# Varying a nanobody against a bacterial toxin

A methionine, the very first residue of the target chain, belongs to the site examined here, along with hydrophobic side chains on strands and acidic ones in loops. The target is a bacterial toxin, or possibly one domain of it, and the binder is a nanobody. All structures, and all judgments of whether a change helped or hurt binding, were computed rather than measured.

Target sequence: MDIIWDKNKNDLLKLSRNISFEEISEKIVNKEYIDIIENPIREDQLYFIMSINNYIWILLFIIDEKLNIVLKTAFPSRKFNMKYGGRK

Starting nanobody: QVQLVESGGALVQPGGSLRLSCAASGFTSPILTMRWYRQAPGKEREWVAAILLVFDHPTYEDSVKGRFTISRDDARNTVYLQMNSLKPEDTAVYYCAAQDSSRPSFSRDERGYLHWGQGTQVTVSS

Backbone model:
């Protein structure tokens, strides 16, 4: 199982959101996520729900035919922060 | 060929427990998900629980959370559904389903790429 991503997307996230897939992949390997849920719109996509800097982030990913975890994007979520953010 | 075999269905009293088993064989690609569905008489088949094997991550339909637990035995290529605090509304034929990694889909309603067992009857009645 490998964790992979598009370099240009990672560069954009570093600039625009001060977050990197390197940092996120470390959290995935260490099982530092709260939940994994289905994307209700895209059937092939999943979300990691994880806490980064005391706020809830959504990490969108897919699993390819070779069982690679392909990271697609990450964003903070007010909706999920209200749902998960006050829990210890 | 690909085969899923359910077992463990029975008649039990309300409040009782059952453990269902689903043994998988014949897969040529890694299994991505193992899922449980159920179908009560006169109703559509509904999702109950799933385990995303890559992450050892179980998920549950709201009405069974806290009562049902999905688990796995990789050595036997088998998944279990431990059902506790059973209610009459849990009465159904329970189906095991599996998807290999050749066609990933995580939708509860997308069944085109699932392999299915033949089902096992669970009856909860006083």
């Amino acid at each position: 199982m490998d964790i992979i991503w598009d370099k240009n997307k990672n560069d954009l996230l570093k600039l625009s959101r001060n977050i990197s897939f390197e940092e996120i992949s470390e959290k995935i390997v260490n099982k530092e996520y709260i939940d994994i849920i289905e994307n209700p719109i895209r059937e092939d996509q999943l979300y990691f729900i994880m806490s980064i800097n005391n706020y809830i982030w959504i990490l969108l990913f897919i699993i390819d035919e070779k069982l690679n975890i392909v990271l697609k994007t990450a964003f903070p979520s007010r909706k999920f922060n209200m749902k998960y953010g006050g829990r210890k | 060929q690909v085969q899923l075999v359910e077992s463990g269905g029975a008649l039990v009293q309300p409040g009782g427990s059952l453990r269902l088993s689903c043994a998988a064989s014949g897969f040529t690609s890694p299994i991505l998900t193992m899922r449980w569905y159920r179908q009560a008489p006169g109703k559509e088949r509904e999702w109950v629980a799933a385990i995303l094997l890559v992450f050892d991550h179980p998920t549950y339909e709201d009405s069974v959370k806290g009562r049902f637990t999905i688990s796995r035995d990789d050595a036997r290529n088998t998944v279990y559904l431990q059902m506790n605090s059973l209610k009459p509304e849990d009465t159904a034929v329970y189906y095991c389903a599996a998807q290999d990694s050749s066609r990933p889909s995580f939708s509860r309603d997308e069944r085109g790429y699932l392999h299915w067992g033949q089902g096992t009857q669970v009856t909860v009645s006083s």

Numbering runs sequentially along each chain and follows no antibody scheme. Each design was made from, and compared with, the best one so far, called the parent.

## Phenylalanine 106 to lysine

Changing phenylalanine 106 to lysine made the nanobody a far looser predicted binder. In the parent, this CDR3 residue lay against the target's Glu38, Asp44, Leu46 and Ile63 and shared a backbone hydrogen bond with Glu43. Despite those acidic neighbours, lysine gave no reliable pose.

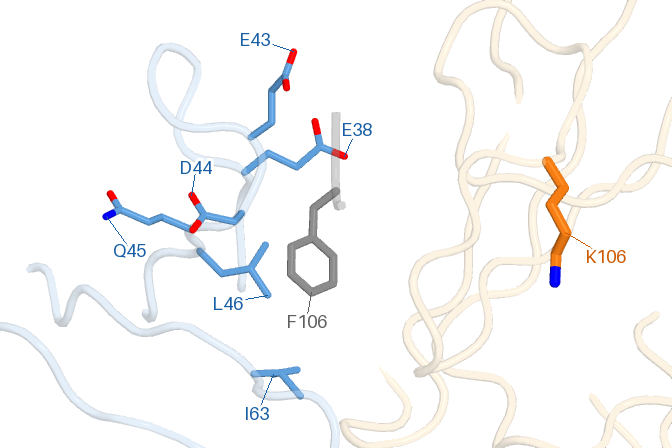
Phenylalanine 106 (gray) to lysine (orange), overlaid on the parent's pose, with target residues including Glu38, Asp44 and Leu46 in blue. Each close-up shows one of several predicted models, with close polar atoms joined by dashes; the description keeps to bonds found in a majority of the models.

## Phenylalanine 106 to glutamate

The change of phenylalanine 106 to glutamate was predicted to be strongly affinity-lowering. The nanobody could not be placed with confidence. Plausibly, a carboxylate suited neither the target's hydrophobic Leu46 nor the surrounding acids.

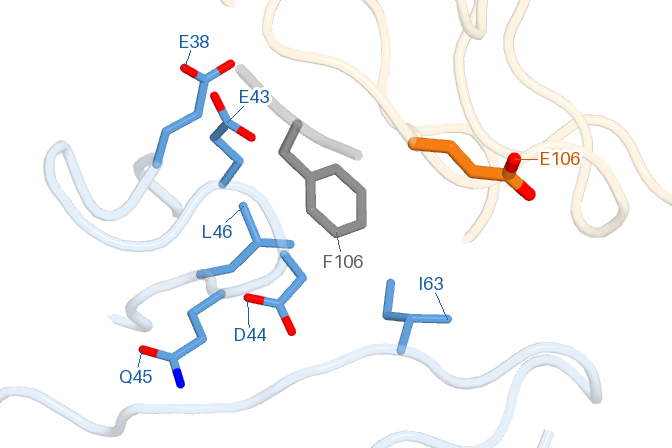
Phenylalanine 106 to glutamate, overlaid on the parent's pose, near target Glu38, Asp44 and Leu46.

## Phenylalanine 55 to lysine

With phenylalanine 55 changed to lysine, the design was expected to bind far worse. This CDR2 ring had rested on a hydrophobic patch formed by the target's Ile36, Phe48, Phe61 and Ile69. Lysine yielded no dependable pose, probably because the patch offers nothing to compensate a buried charge.

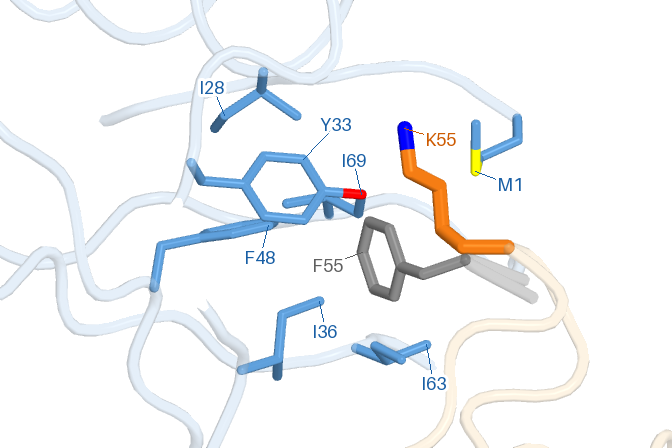
Phenylalanine 55 to lysine, near target Ile36, Phe48 and Ile69.

## Serine 29 to tyrosine

It would seem from the prediction that changing serine 29 to tyrosine left affinity much higher. The CDR1 serine had no steady contact, whereas the larger tyrosine reached the target's Glu65. Elsewhere, the binder's Val54, Ser101 and Ser105 gained contacts with target Ile69, Glu65 and Glu43 respectively, while its Phe106 left target Ile63. The benefit may therefore reflect a wider settling of the interface. This design became the parent.

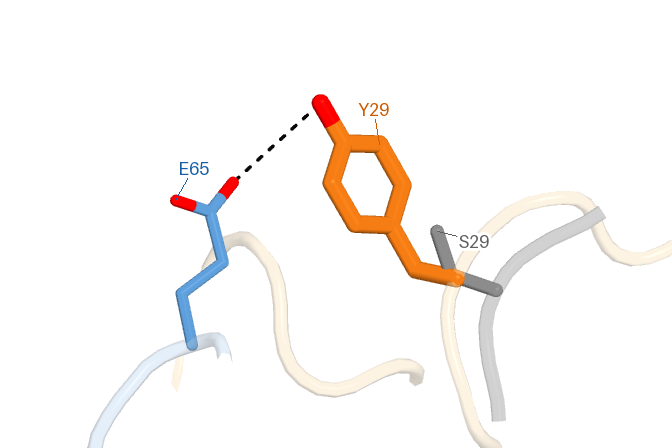
Serine 29 to tyrosine, beside target Glu65.

## Phenylalanine 106 to valine

After phenylalanine 106 was changed to valine, computed affinity was far below the parent's. The ring had touched the target's Asp44 and Leu46, with its backbone bonded to Glu43. Valine produced no trustworthy pose, suggesting that hydrophobic character alone was insufficient.

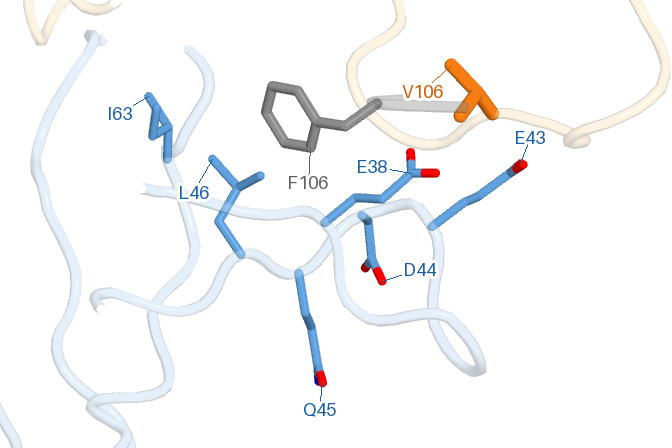
Phenylalanine 106 to valine, overlaid on the parent's pose, near target Glu43, Asp44 and Leu46.

## Leucine 52 to tyrosine

Changing leucine 52 to tyrosine gave a much looser binder in the prediction. The CDR2 leucine had touched the target's Ile63; tyrosine instead met Ile36 and hydrogen-bonded to Glu38. The binder's Arg35 gained a salt bridge to that glutamate, and its Phe55 and Phe106 reached target Ile63, but its Tyr29, Leu32 and Val54 lost contacts. The bulkier ring may have disturbed the fit more than the new bonds could repay.

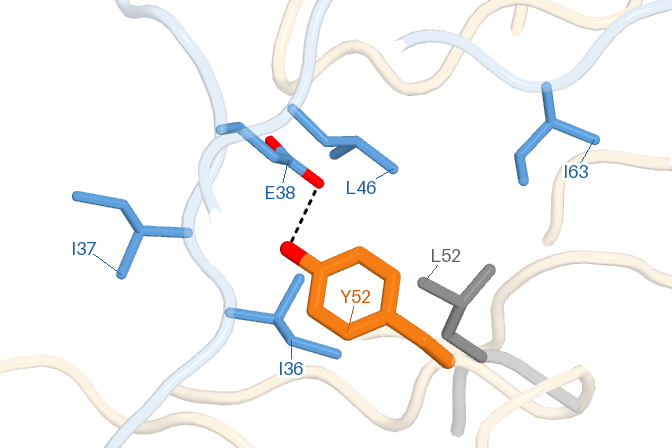
Leucine 52 to tyrosine, near target Ile36, Glu38 and Ile63.

## Phenylalanine 55 to leucine

The change of phenylalanine 55 to leucine was computed to be affinity-enhancing. Leucine kept the ring's contacts with the target's Met1, Ile36, Phe48, Phe61 and Ile69, and its backbone still hydrogen-bonded to Lys31. The binder's Val54 also reached target Leu67. A smaller hydrophobic side chain perhaps let the loop sit more comfortably. Leu55 was carried forward alongside Tyr29.

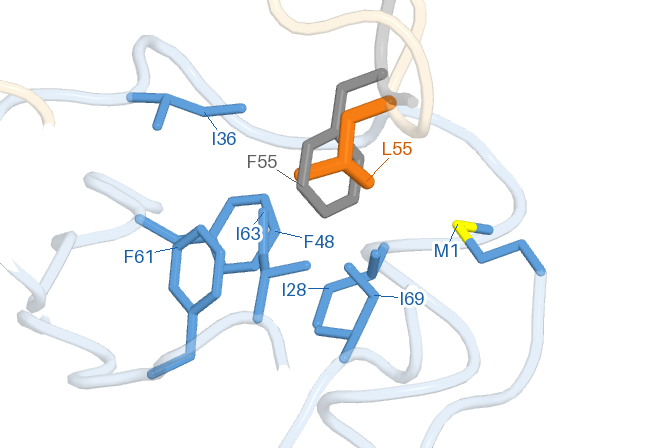
Phenylalanine 55 to leucine, among target Met1, Ile36, Phe48, Phe61 and Ile69.

## Histidine 57 to isoleucine

With histidine 57 changed to isoleucine, the design was predicted to bind far worse. The CDR2 histidine had hydrogen-bonded to the target's Asp35 and lain against both it and Ile36. Isoleucine kept only Ile36, and the binder's Leu55 lost target Met1. The likely cost was removing the aspartate's polar partner.

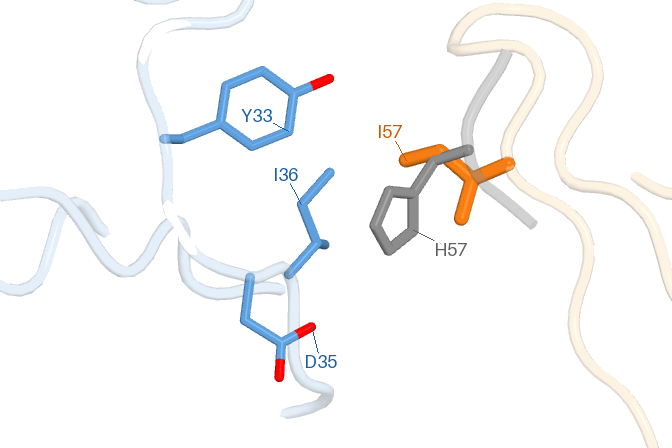
Histidine 57 to isoleucine, near target Tyr33, Asp35 and Ile36.

## Leucine 55 to glutamate

Changing leucine 55 to glutamate appeared to leave modelled affinity far lower. Leucine had nestled among the target's Ile36, Phe48, Phe61 and Ile69, but no convincing pose emerged for glutamate. Stripping water from a carboxylate is costly, and this patch presumably gave nothing back.

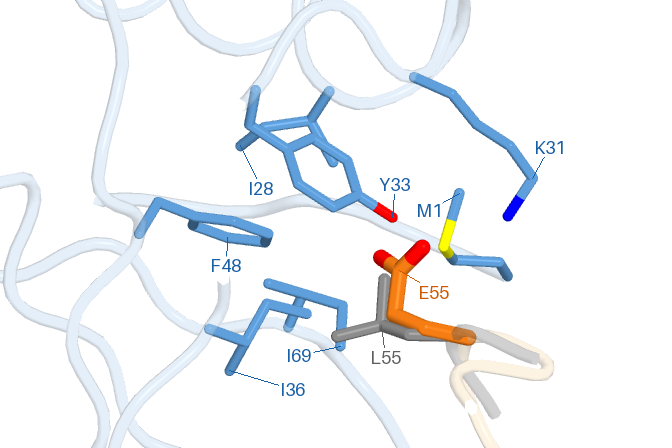
Leucine 55 to glutamate, overlaid on the parent's pose, near target Ile36, Phe48 and Ile69.

## Serine 101 to histidine

After serine 101 was changed to histidine, predicted affinity seemed about the same as the parent's. The CDR3 serine had touched the target's Glu65 and hydrogen-bonded to its backbone. Histidine extended that bonding to the backbones of Ile63 and Asp64, and the binder's Leu52 and Pro104 gained contacts too. These additions brought no evident benefit, which the contacts alone do not explain. Ser101 stayed.

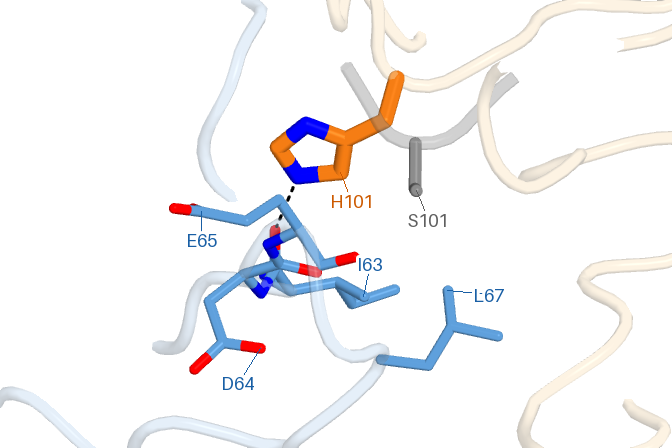
Serine 101 to histidine, near target Ile63, Asp64 and Glu65.

## Leucine 55 to lysine

Changing leucine 55 to lysine was predicted to make a far looser binder. Where leucine had fitted the target's hydrophobic patch, lysine left the pose uncertain. Charge of either sign was apparently unwelcome here.

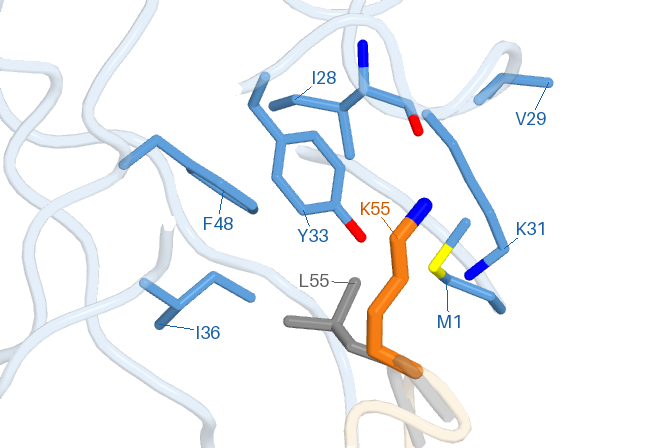
Leucine 55 to lysine, overlaid on the parent's pose, near target Met1, Ile36 and Phe48.

## Glutamate 110 to lysine

The change of glutamate 110 to lysine was computed to be roughly affinity-preserving. The parent's CDR3 glutamate had no lasting contact, while lysine formed a salt bridge with the target's Glu43. Such pairs often add little when water competes for both charges, as may have happened here. Glu110 was retained.

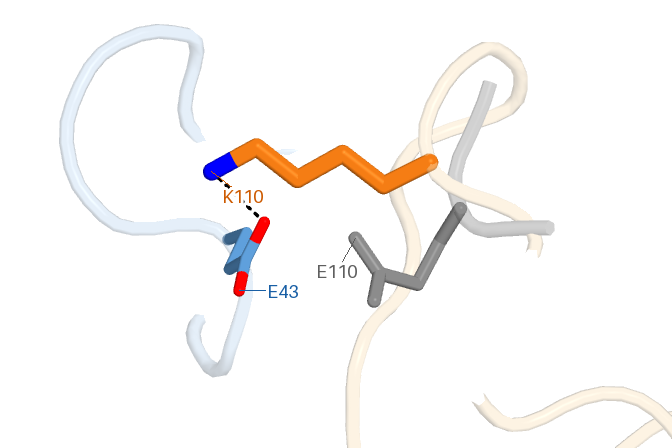
Glutamate 110 to lysine, beside target Glu43.

## Phenylalanine 106 to proline

With phenylalanine 106 changed to proline, the design was expected to bind much worse. Proline still touched the target's Leu46 but lost Asp44 and the backbone hydrogen bond with Glu43. It has neither an aromatic ring nor a backbone NH, and both absences may have mattered.

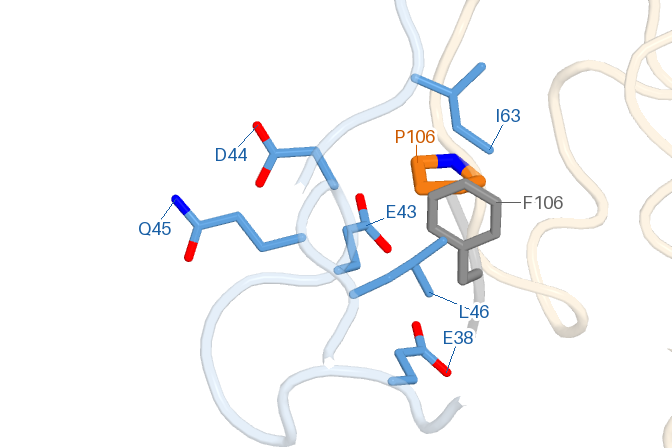
Phenylalanine 106 to proline, near target Glu43, Asp44 and Leu46.

## Leucine 55 to tyrosine

It would seem that changing leucine 55 to tyrosine left predicted affinity far lower. Leucine's fit against the hydrophobic patch gave way to an unreliable pose. Since phenylalanine had been accommodated here, the likely difficulty was the hydroxyl, through its polarity or added length.

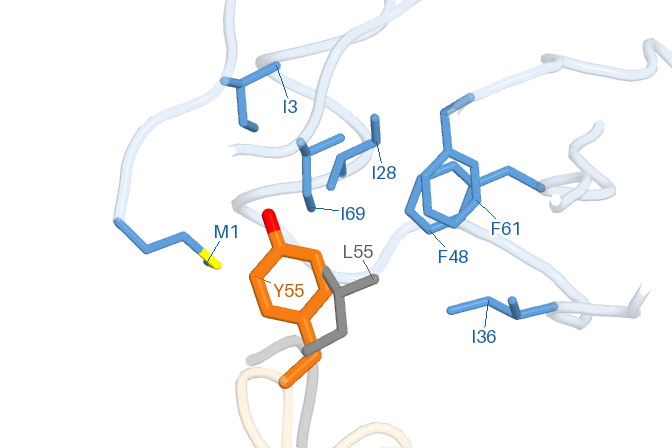
Leucine 55 to tyrosine, among target Ile36, Phe48, Phe61 and Ile69.

## Phenylalanine 106 to histidine

After phenylalanine 106 was changed to histidine, modelled affinity was much lower than the parent's. Yet histidine kept the target's Asp44, Leu46 and the Glu43 backbone bond, and added Glu38. Although the binder's Leu55 lost target Met1, the contacts hardly explain so large a drop. A smaller, more polar ring may have covered target Leu46 less well.

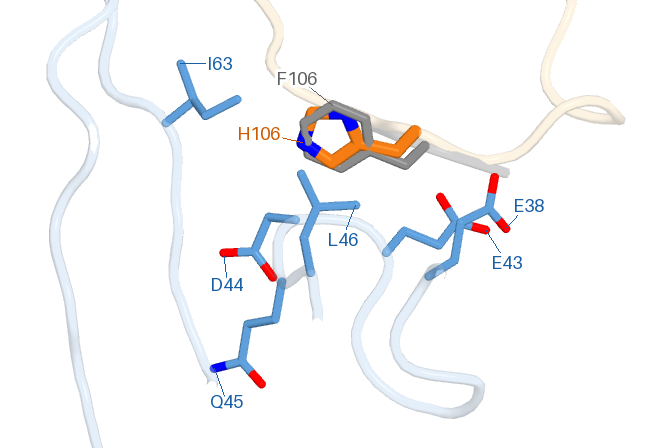
Phenylalanine 106 to histidine, near target Glu38, Asp44 and Leu46.

## Phenylalanine 106 to arginine

Changing phenylalanine 106 to arginine made a far looser predicted binder. Arginine only grazed the target's Glu43, giving up the backbone bond and the contacts with Asp44 and Leu46. The binder's Val54 also left target Leu67 and Ile69. As with lysine, a complementary charge seemed a poor substitute for the ring.

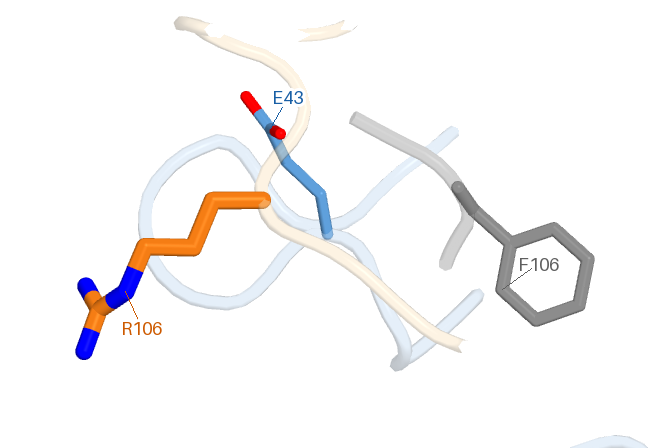
Phenylalanine 106 to arginine, with the parent overlaid on the new pose, beside target Glu43.

## Phenylalanine 106 to tyrosine

The change of phenylalanine 106 to tyrosine was predicted to be affinity-enhancing. Tyrosine kept the backbone bond with the target's Glu43 and still rested on Asp44 and Leu46, so the contacts do not explain the gain. Perhaps the ring preserved the fit while the hydroxyl suited the polar surroundings. Tyr106 was kept.

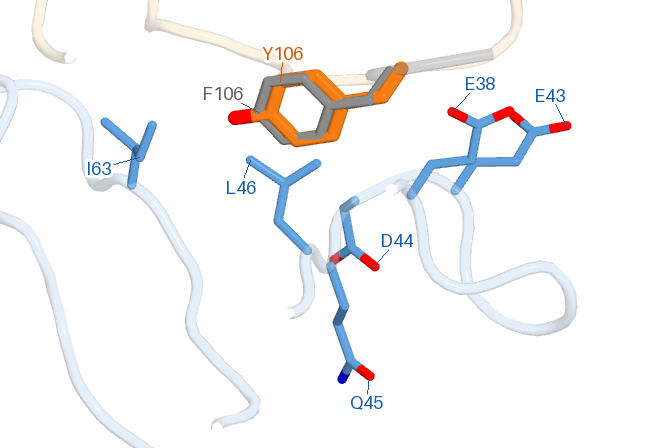
Phenylalanine 106 to tyrosine, near target Glu43, Asp44 and Leu46.

## The resulting nanobody

The best design combined serine 29 to tyrosine, phenylalanine 55 to leucine and phenylalanine 106 to tyrosine. It was predicted to bind far better than the starting nanobody, with a confidently modelled interface.

Final sequence: QVQLVESGGALVQPGGSLRLSCAASGFTYPILTMRWYRQAPGKEREWVAAILLVLDHPTYEDSVKGRFTISRDDARNTVYLQMNSLKPEDTAVYYCAAQDSSRPSYSRDERGYLHWGQGTQVTVSS

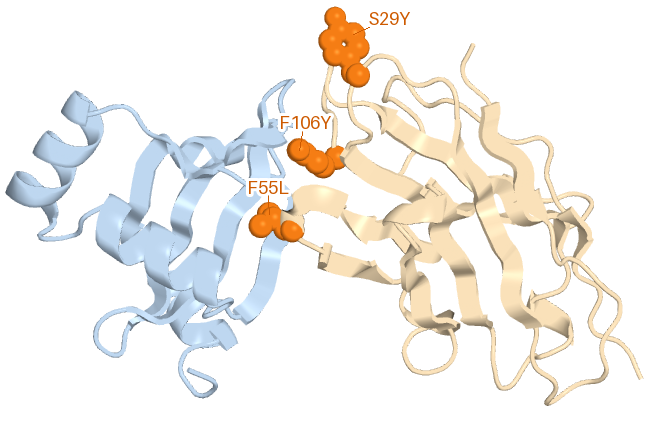
The whole complex, with the target pale blue, the nanobody pale orange and its changed side chains, Tyr29, Leu55 and Tyr106, as orange spheres.

## What this target wants from a binder

The predictions favored anchors of different chemistry at binder positions 55 and 106. Position 55, facing the target's Ile36, Phe48, Phe61 and Ile69, needed a nonpolar side chain, with leucine ahead of phenylalanine; lysine, glutamate and tyrosine were strongly disfavored. Position 106, where target Leu46 meets an acidic loop, needed a six-membered aromatic ring, with tyrosine ahead of phenylalanine. Charged residues, valine, proline and histidine all fared far worse there.

Around these anchors, the predictions favored tyrosine at 29 against target Glu65, leucine over the bulkier tyrosine at 52, and a hydrogen-bonding histidine over isoleucine at 57, beside target Asp35 and Ile36. Extra polar bonds from positions 101 and 110 brought no clear predicted gain, and the site's many acids did not make positive charge a useful replacement for either anchor.